A nanobody against a bacterial luciferase domain-containing protein

The nanobody covered a mostly helical surface of its target, a bacterial luciferase domain-containing protein. Helices from near the two ends of the chain formed a patch of alanines and larger hydrophobic residues, bordered by charged side chains. All structures and binding outcomes described here were predicted from computer models of the complex, and none was measured.

Target sequence: MGDIARAIIAEVMSWPGVTSHPHRFGGVEFTLNHREIGHLHGDRLADLPFPARIRDELIASGRARPHHVLPESGWVSRWIRGPEDVALVIALFRLNYERLARIGKPHLQ

Starting nanobody: QVQLQESGGGLVQPGGSLRLSCAASGFTFSKYIMSWVRQAPGEGREWVSSIERTGGYTFYAKSVKGRFTIARDNVKNTLYLLMDSLKSDDTAVYYCAKLDLTGGFVRISWGQGTQVTVSS

Modelled complex:
């Protein structure tokens, strides 16, 4: 596990309620309230599940690509080219964390 | 309210060294990833280096790795860039940048910049 993955893990794990679990190939999966935020495959790739509308927006803006294996799913992939991508990858995890955090607090109306 | 004040730029010969500082106020400095970004004349802004909240992880563009060192002092709310082995290609305005990832976007607050000129 390289320094890029370690920096992302340190930031994402600092967010209230986030837990991590091993993911295949030595990867790390992040969870909030038993719902997956996304996961890392080493320093090379982040995969995140989003509703289709958000997925489509991320793909259209170039922030992510369709999932590298399951391109018709709600998942997106973000390849990590180098350390300049660390903040961009964390922002994707943050987007889904905030979405899932709102689901865990149903309408306080 | 976010204030970022860079200092320490100047004129230096190739092979020389400079230490840039960025005094931060108006936000909780220790909660944010900080970066240095530079802009050469007639060019777009180029990411130089980033440091995570605690200072435990640092990252560098290939063009500066091994020559530049980013550091932070979370007690003094100050970001640093130690620049060694300076080259003419390092001539640029250097900006301190606060990265806010709330909402899932990279929102950047910029300082005013400090000029670094590497010339014989």
């Amino acid at each position: 596990m390289g320094d890029i993955a370690r920096a992302i893990i340190a930031e994402v794990m600092s967010w209230p309620g986030v837990t991590s679990h091993p993911h295949r190939f030595g990867g790390v999966e992040f969870t909030l309230n038993h719902r997956e935020i996304g996961h890392l495959h080493g320093d090379r790739l982040a995969d995140l599940p989003f509703p289709a509308r958000i997925r489509d927006e991320l793909i259209a803006s170039g922030r992510a690509r369709p999932h590298h294996v399951l391109p018709e799913s709600g998942w997106v992939s973000r390849w990590i080219r180098g350390p300049e991508d660390v903040a961009l990858v964390i922002a994707l995890f943050r987007l889904n964390y905030e979405r899932l955090a709102r689901i865990g607090k149903p309408h306080l109306q | 309210q976010v204030q970022l004040q860079e200092s320490g730029g100047g004129l230096v010969q190739p092979g020389g060294s400079l230490r840039l500082s960025c005094a931060a106020s108006g936000f909780t400095f220790s909660k944010y990833i900080m970066s240095w970004v530079r802009q050469a004349p007639g060019e777009g802004r180029e990411w130089v280096s980033s440091i995570e909240r605690t200072g435990g992880y640092t990252f560098y563009a290939k063009s500066v790795k091994g020559r530049f060192t980013i550091a932070r002092d979370n007690v003094k709310n100050t970001l640093y860039l130690l620049m060694d082995s300076l080259k003419s290609d390092d001539t640029a305005v250097y900006y301190c940048a606060k990265l806010d990832l709330t909402g899932g976007f990279v929102r950047i607050s910029w300082g005013q910049g400090t000029q670094v000129t590497v010339s014989s």

Numbering runs sequentially along each chain and follows no antibody scheme. In the binder's CDR2 loop, R53 paired with target E11, while Y57 and F59 lay against the N-terminal helix. Its CDR3 loop set L101 and V106 on the helix around target A87 and I90, and its framework residue W47 covered target P83 and E84.

Round 1. G104→L and F105→W were evaluated together, and this binder was predicted to bind far more weakly than the starting design. Binder G104 had made a backbone hydrogen bond to target R63, with F105 resting against the same arginine. The variant could not be placed reliably on the target. Added bulk may have crowded this spot, though neither substitution could be blamed individually.

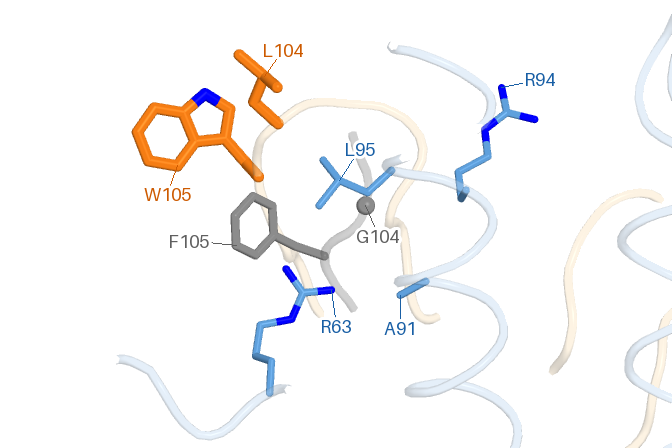
G104→L and F105→W overlaid on the earlier pose, with old side chains gray, new ones orange, and target R63, A91, R94 and L95 blue. The close-ups each come from a single predicted structure, whose polar contacts are dashed; the text follows the consensus of the predictions, so the two can differ.

Round 2. The R53→H, F59→I mutant was classified by the model as strongly affinity-reducing. Binder R53 had formed a salt bridge with target E11 and a hydrogen bond to S14, while F59 spanned target D3, I4, A7, P83 and V86. No dependable complex emerged. Histidine is shorter than arginine and mostly uncharged, and isoleucine lacks a broad ring, so either could have been costly.

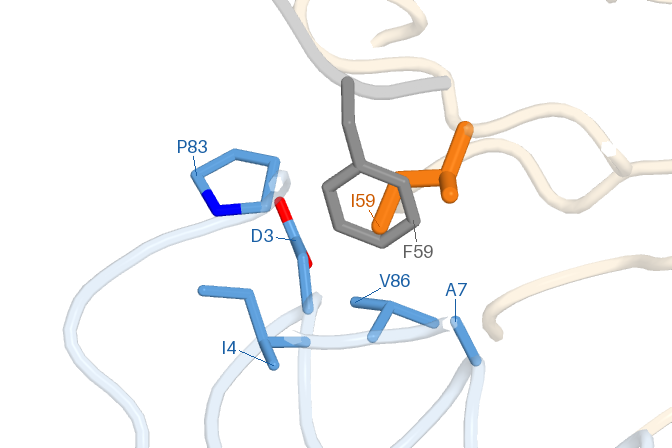
F59→I among target D3, I4, A7, P83 and V86.

Round 3. The Y57→N variant was expected to be far less able to bind. The tyrosine had rested on target D3, R6 and A7, and without it the binder's position became uncertain. Small, polar asparagine probably could not cover the helix as the ring had.

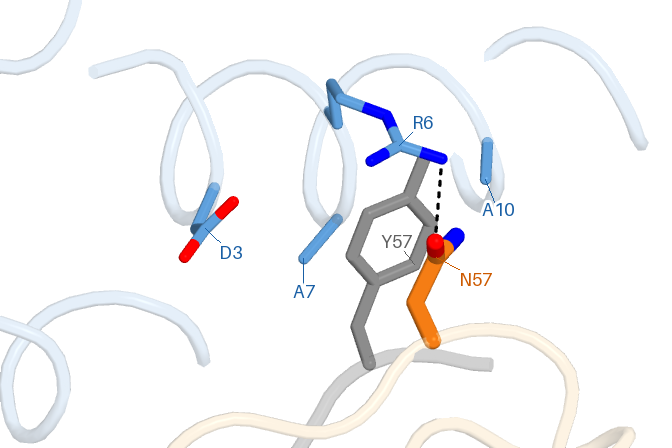
Y57→N beside target D3, R6, A7 and A10.

Round 4. For F59→Y with G104→L, the model indicated severely impaired binding and gave no trustworthy pose. Tyrosine added a hydroxyl to a ring that had sat among target I4, A7 and V86, while leucine enlarged the glycine bonded to target R63. Either a buried polar group or crowding could explain the result.

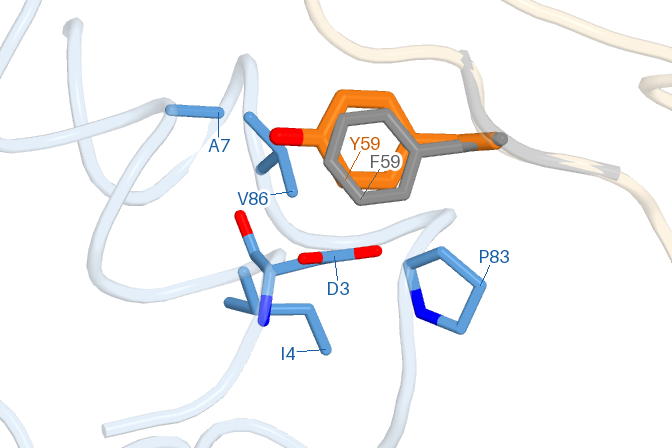
F59→Y overlaid on the earlier pose near target I4, A7, P83 and V86.

Round 5. R53→Q with V106→M amounted to a large predicted setback. Glutamine could not preserve the salt bridge to target E11, and a long, flexible methionine replaced the compact valine against target A87 and L88. The resulting complex was too uncertain to show which mattered more.

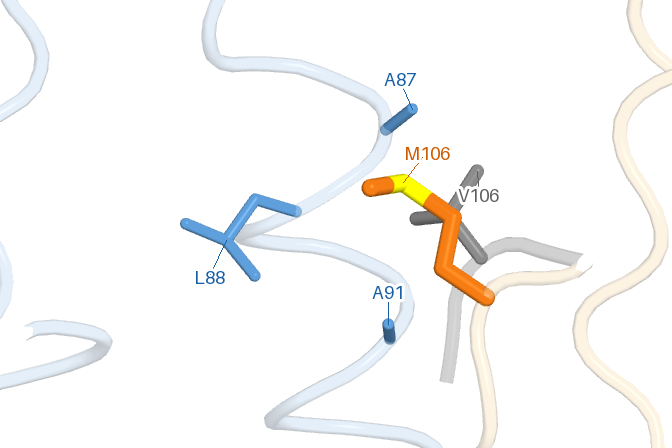
V106→M beside target A87, L88 and A91.

Round 6. G104→I was evaluated alone, and computed binding was far weaker than for the best design so far, still the starting sequence. The glycine's backbone had bonded to target R63, whereas the variant found no convincing placement. A bulky, branched hydrophobic side chain seemed to fit this part of the loop poorly.

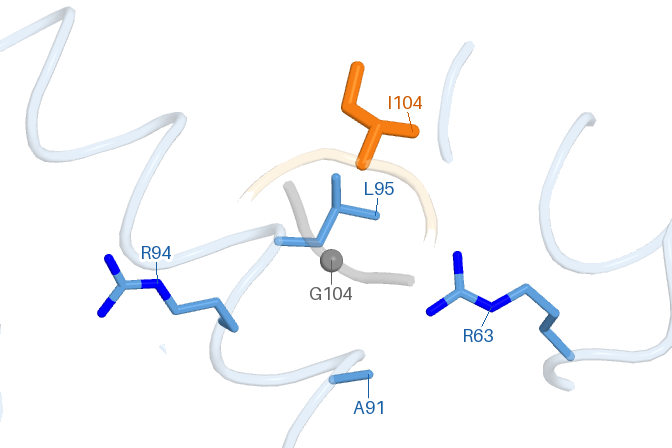
G104→I overlaid on the earlier pose near target R63, A91, R94 and L95.

Round 7. The F59→K, L101→Q mutant was predicted to be strongly affinity-reducing. Binder F59 had bridged the two helices, and L101 had leaned on target I90. No reliable pose remained, plausibly because charged and polar groups are costly to pull out of water onto a hydrophobic surface.

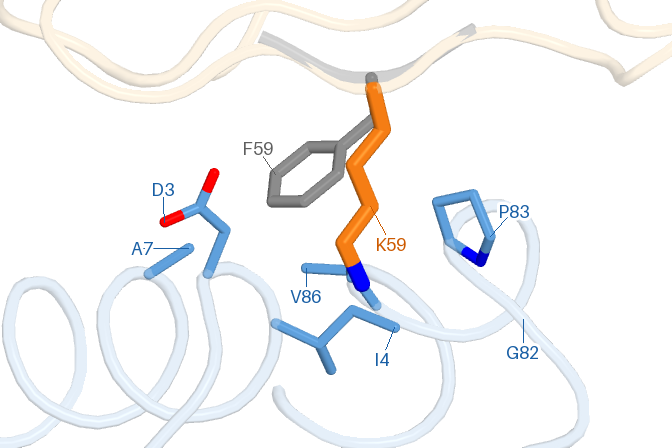
F59→K overlaid on the earlier pose near target D3, I4, A7, P83 and V86.

Round 8. Y57→E was expected to leave the binder much less able to bind. The ring that had covered target D3, R6 and A7 was gone, and the model could not settle on a pose. Glutamate might have been repelled by target D3, but neutral asparagine had also fared badly, making lost packing the simpler explanation.

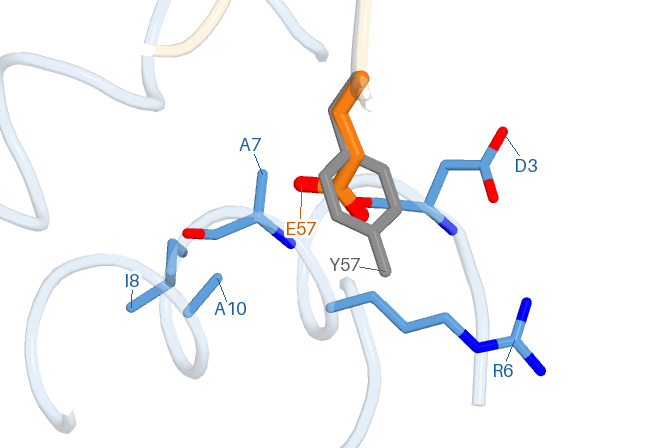
Y57→E overlaid on the earlier pose near target D3, R6, A7 and A10.

Round 9. Model output for G103→L showed greatly impaired binding. The backbone of binder G103 had hydrogen-bonded to target E98, but the leucine variant had no well-defined placement. In this sequence, adding a side chain may have disturbed the shape of CDR3.

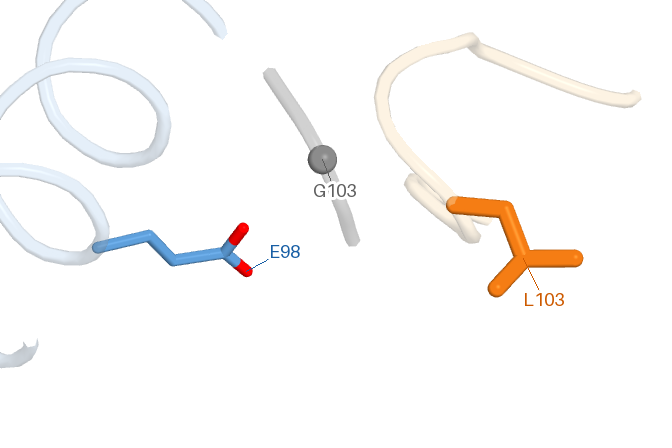
G103→L overlaid on the earlier pose near target E98.

Round 10. Y57→E with G103→Q was a major setback in predicted binding. The pair altered both the ring on the target's N-terminal helix and the glycine bonded to target E98, leaving no credible pose. Y57→E had been very damaging alone, so little could be learned about the glutamine.

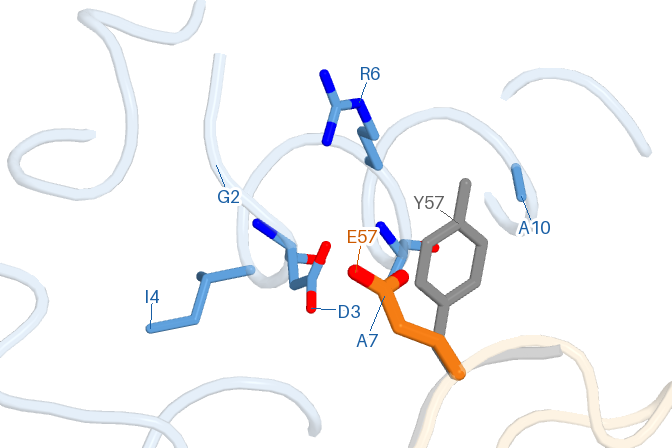
Y57→E overlaid on the earlier pose near target D3, I4, R6 and A7.

Round 11. G103→H and G104→E were evaluated, and this binder was modelled as binding far more weakly than the best design so far. The glycines had made backbone hydrogen bonds to target E98 and R63, respectively. Their replacements could not be located with confidence, and any attraction between glutamate and the nearby target arginines was apparently insufficient.

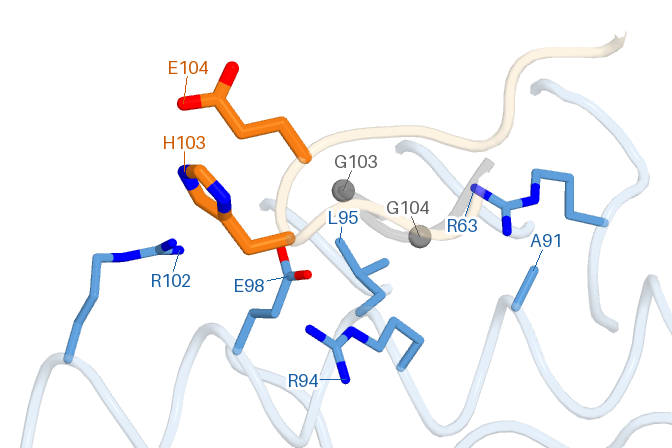
G103→H and G104→E overlaid on the earlier pose near target R63, R94, E98 and R102.

Round 12. The G103→N mutant was classified as sharply reducing predicted affinity. The model could not tell whether the bond to target E98 survived. Asparagine can often adopt backbone shapes favored by glycine, so its poor showing suggested that the starting design had little tolerance here.

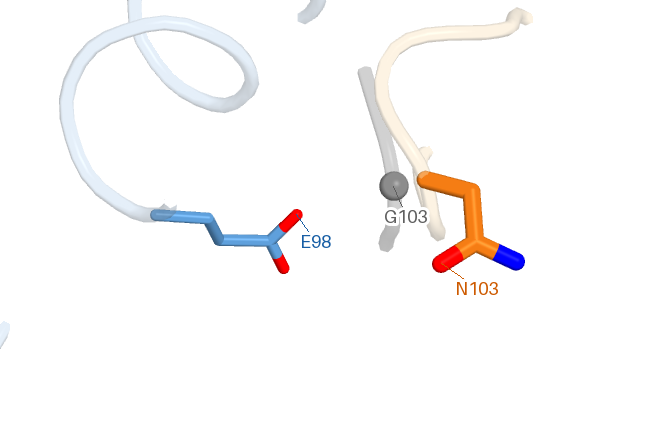
G103→N near target E98.

Round 13. The Y57→F variant was expected to be better able to bind. Phenylalanine kept the packing against target R6 and A7 but gave up the contact with D3. Taken with the asparagine and glutamate results, this suggested that the ring was useful and the hydroxyl dispensable, perhaps even a burden. The variant became the best design so far.

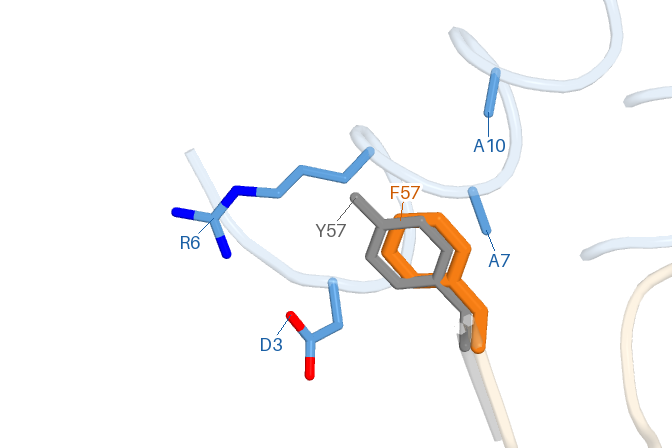
Y57→F beside target D3, R6, A7 and A10.

Round 14. For I33→W with G103→L, the model indicated improved binding. In CDR1, binder I33 had only grazed target I90, whereas tryptophan lay against V86 and I90 and hydrogen-bonded to E11. Binder L103 lost the bond to target E98 and made no consistent contact. Elsewhere, F57 gained target A10, L101 gained target A87, and F59 lost target V86. Since G103→L had been harmful alone, tryptophan was the likelier source of the gain, although it was never tested separately. Both substitutions were carried forward.

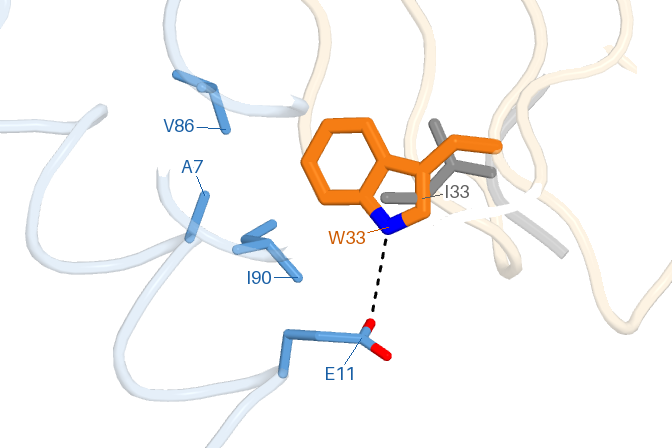
I33→W among target A7, E11, V86 and I90.

Round 15. F57→L with G104→D came out as a large predicted setback. Binder F57 had covered target R6, A7 and A10, and G104 had bonded to target R63. The new binding geometry was unresolved. Losing the ring would fit earlier results at position 57, but the aspartate could also have been responsible.

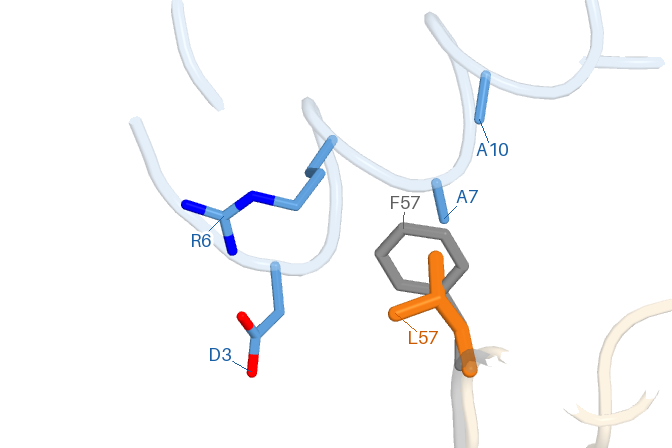
F57→L beside target D3, R6, A7 and A10.

Round 16. E52→N and G56→T were evaluated, and this binder was predicted to bind more strongly than the best design so far. Binder E52 had held a negative charge close to target E11. Neither new residue touched the target consistently, and F57 lost its contact with target A10, so added packing did not explain the gain. Relief of charge repulsion was plausible, although threonine might have influenced the loop. Both substitutions were kept.

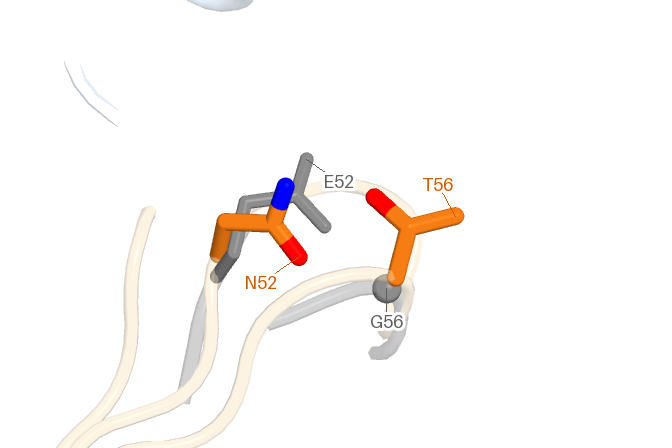
E52→N and G56→T, with no target residue near enough to be drawn.

Round 17. The L101→F, G104→E mutant was classified by the model as affinity-reducing. At binder position 101, phenylalanine kept target A87 and I90, lost A91, and reached E11 and R94, while binder W33 gained packing against E11. Binder E104 preserved the backbone bond to target R63 but brought its charge near target E57. That repulsion, or a poorer fit of the larger ring, may have outweighed the new contacts. Neither substitution was kept.

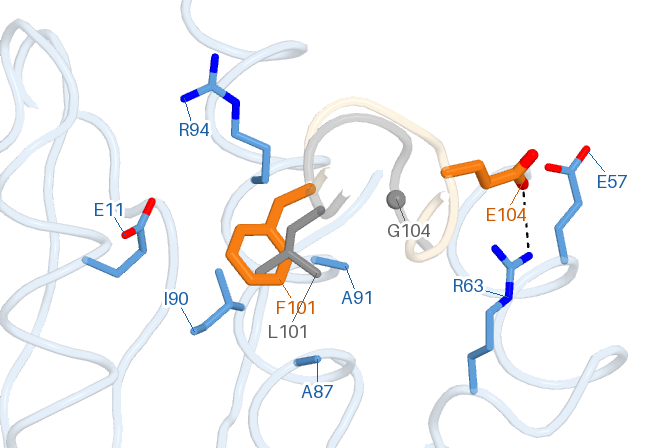
L101→F and G104→E among target E11, E57, R63, A87, I90, A91 and R94.

The best design overall came from round 16 and carried I33→W, E52→N, G56→T, Y57→F and G103→L. It was predicted to bind far better than the starting nanobody, and its interface was modelled with confidence.

Final nanobody: QVQLQESGGGLVQPGGSLRLSCAASGFTFSKYWMSWVRQAPGEGREWVSSINRTGTFTFYAKSVKGRFTIARDNVKNTLYLLMDSLKSDDTAVYYCAKLDLTLGFVRISWGQGTQVTVSS

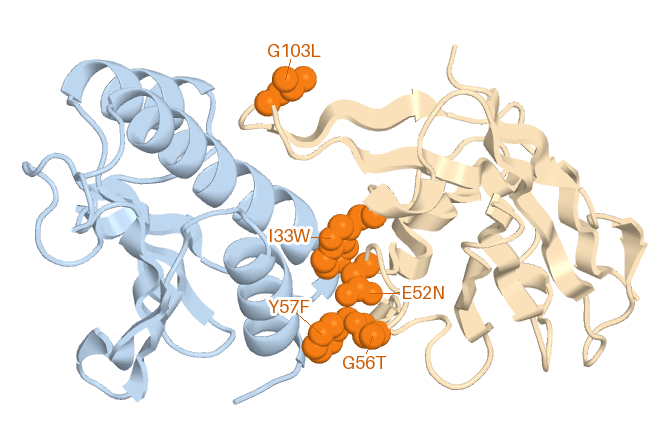
The final complex, with the target pale blue, the binder pale orange, and side chains that differ from the start as orange spheres.

The predictions favored a binder that laid aromatic and aliphatic side chains across the target's two helices. The clearest evidence was at binder position 57, where phenylalanine on target R6 and A7 did better than tyrosine, and asparagine or glutamate did far worse. The favored design also placed F59 between the helices and W33 against target V86 and I90, where the tryptophan could bond to E11 as well. Binder L101 and V106 covered the patch around target A87. Replacements at 59, 101 and 106 were tried only in pairs, all unfavorable, and W47, on target P83 and E84, was never varied.

Around that core, the models favored binder R53 to pair with target E11 and S14, an uncharged residue at 52, and glycine at 104, with its backbone bonded to target R63. The preferences at 52 and 53 also rested on paired substitutions. Position 103 depended on context, since leucine was harmful in the starting design but tolerated alongside W33 and F57. The changes to avoid, by these predictions, were polar replacements for the hydrophobic contacts, hydrophobic bulk at 104, and probably negative charge near target E11 or E57.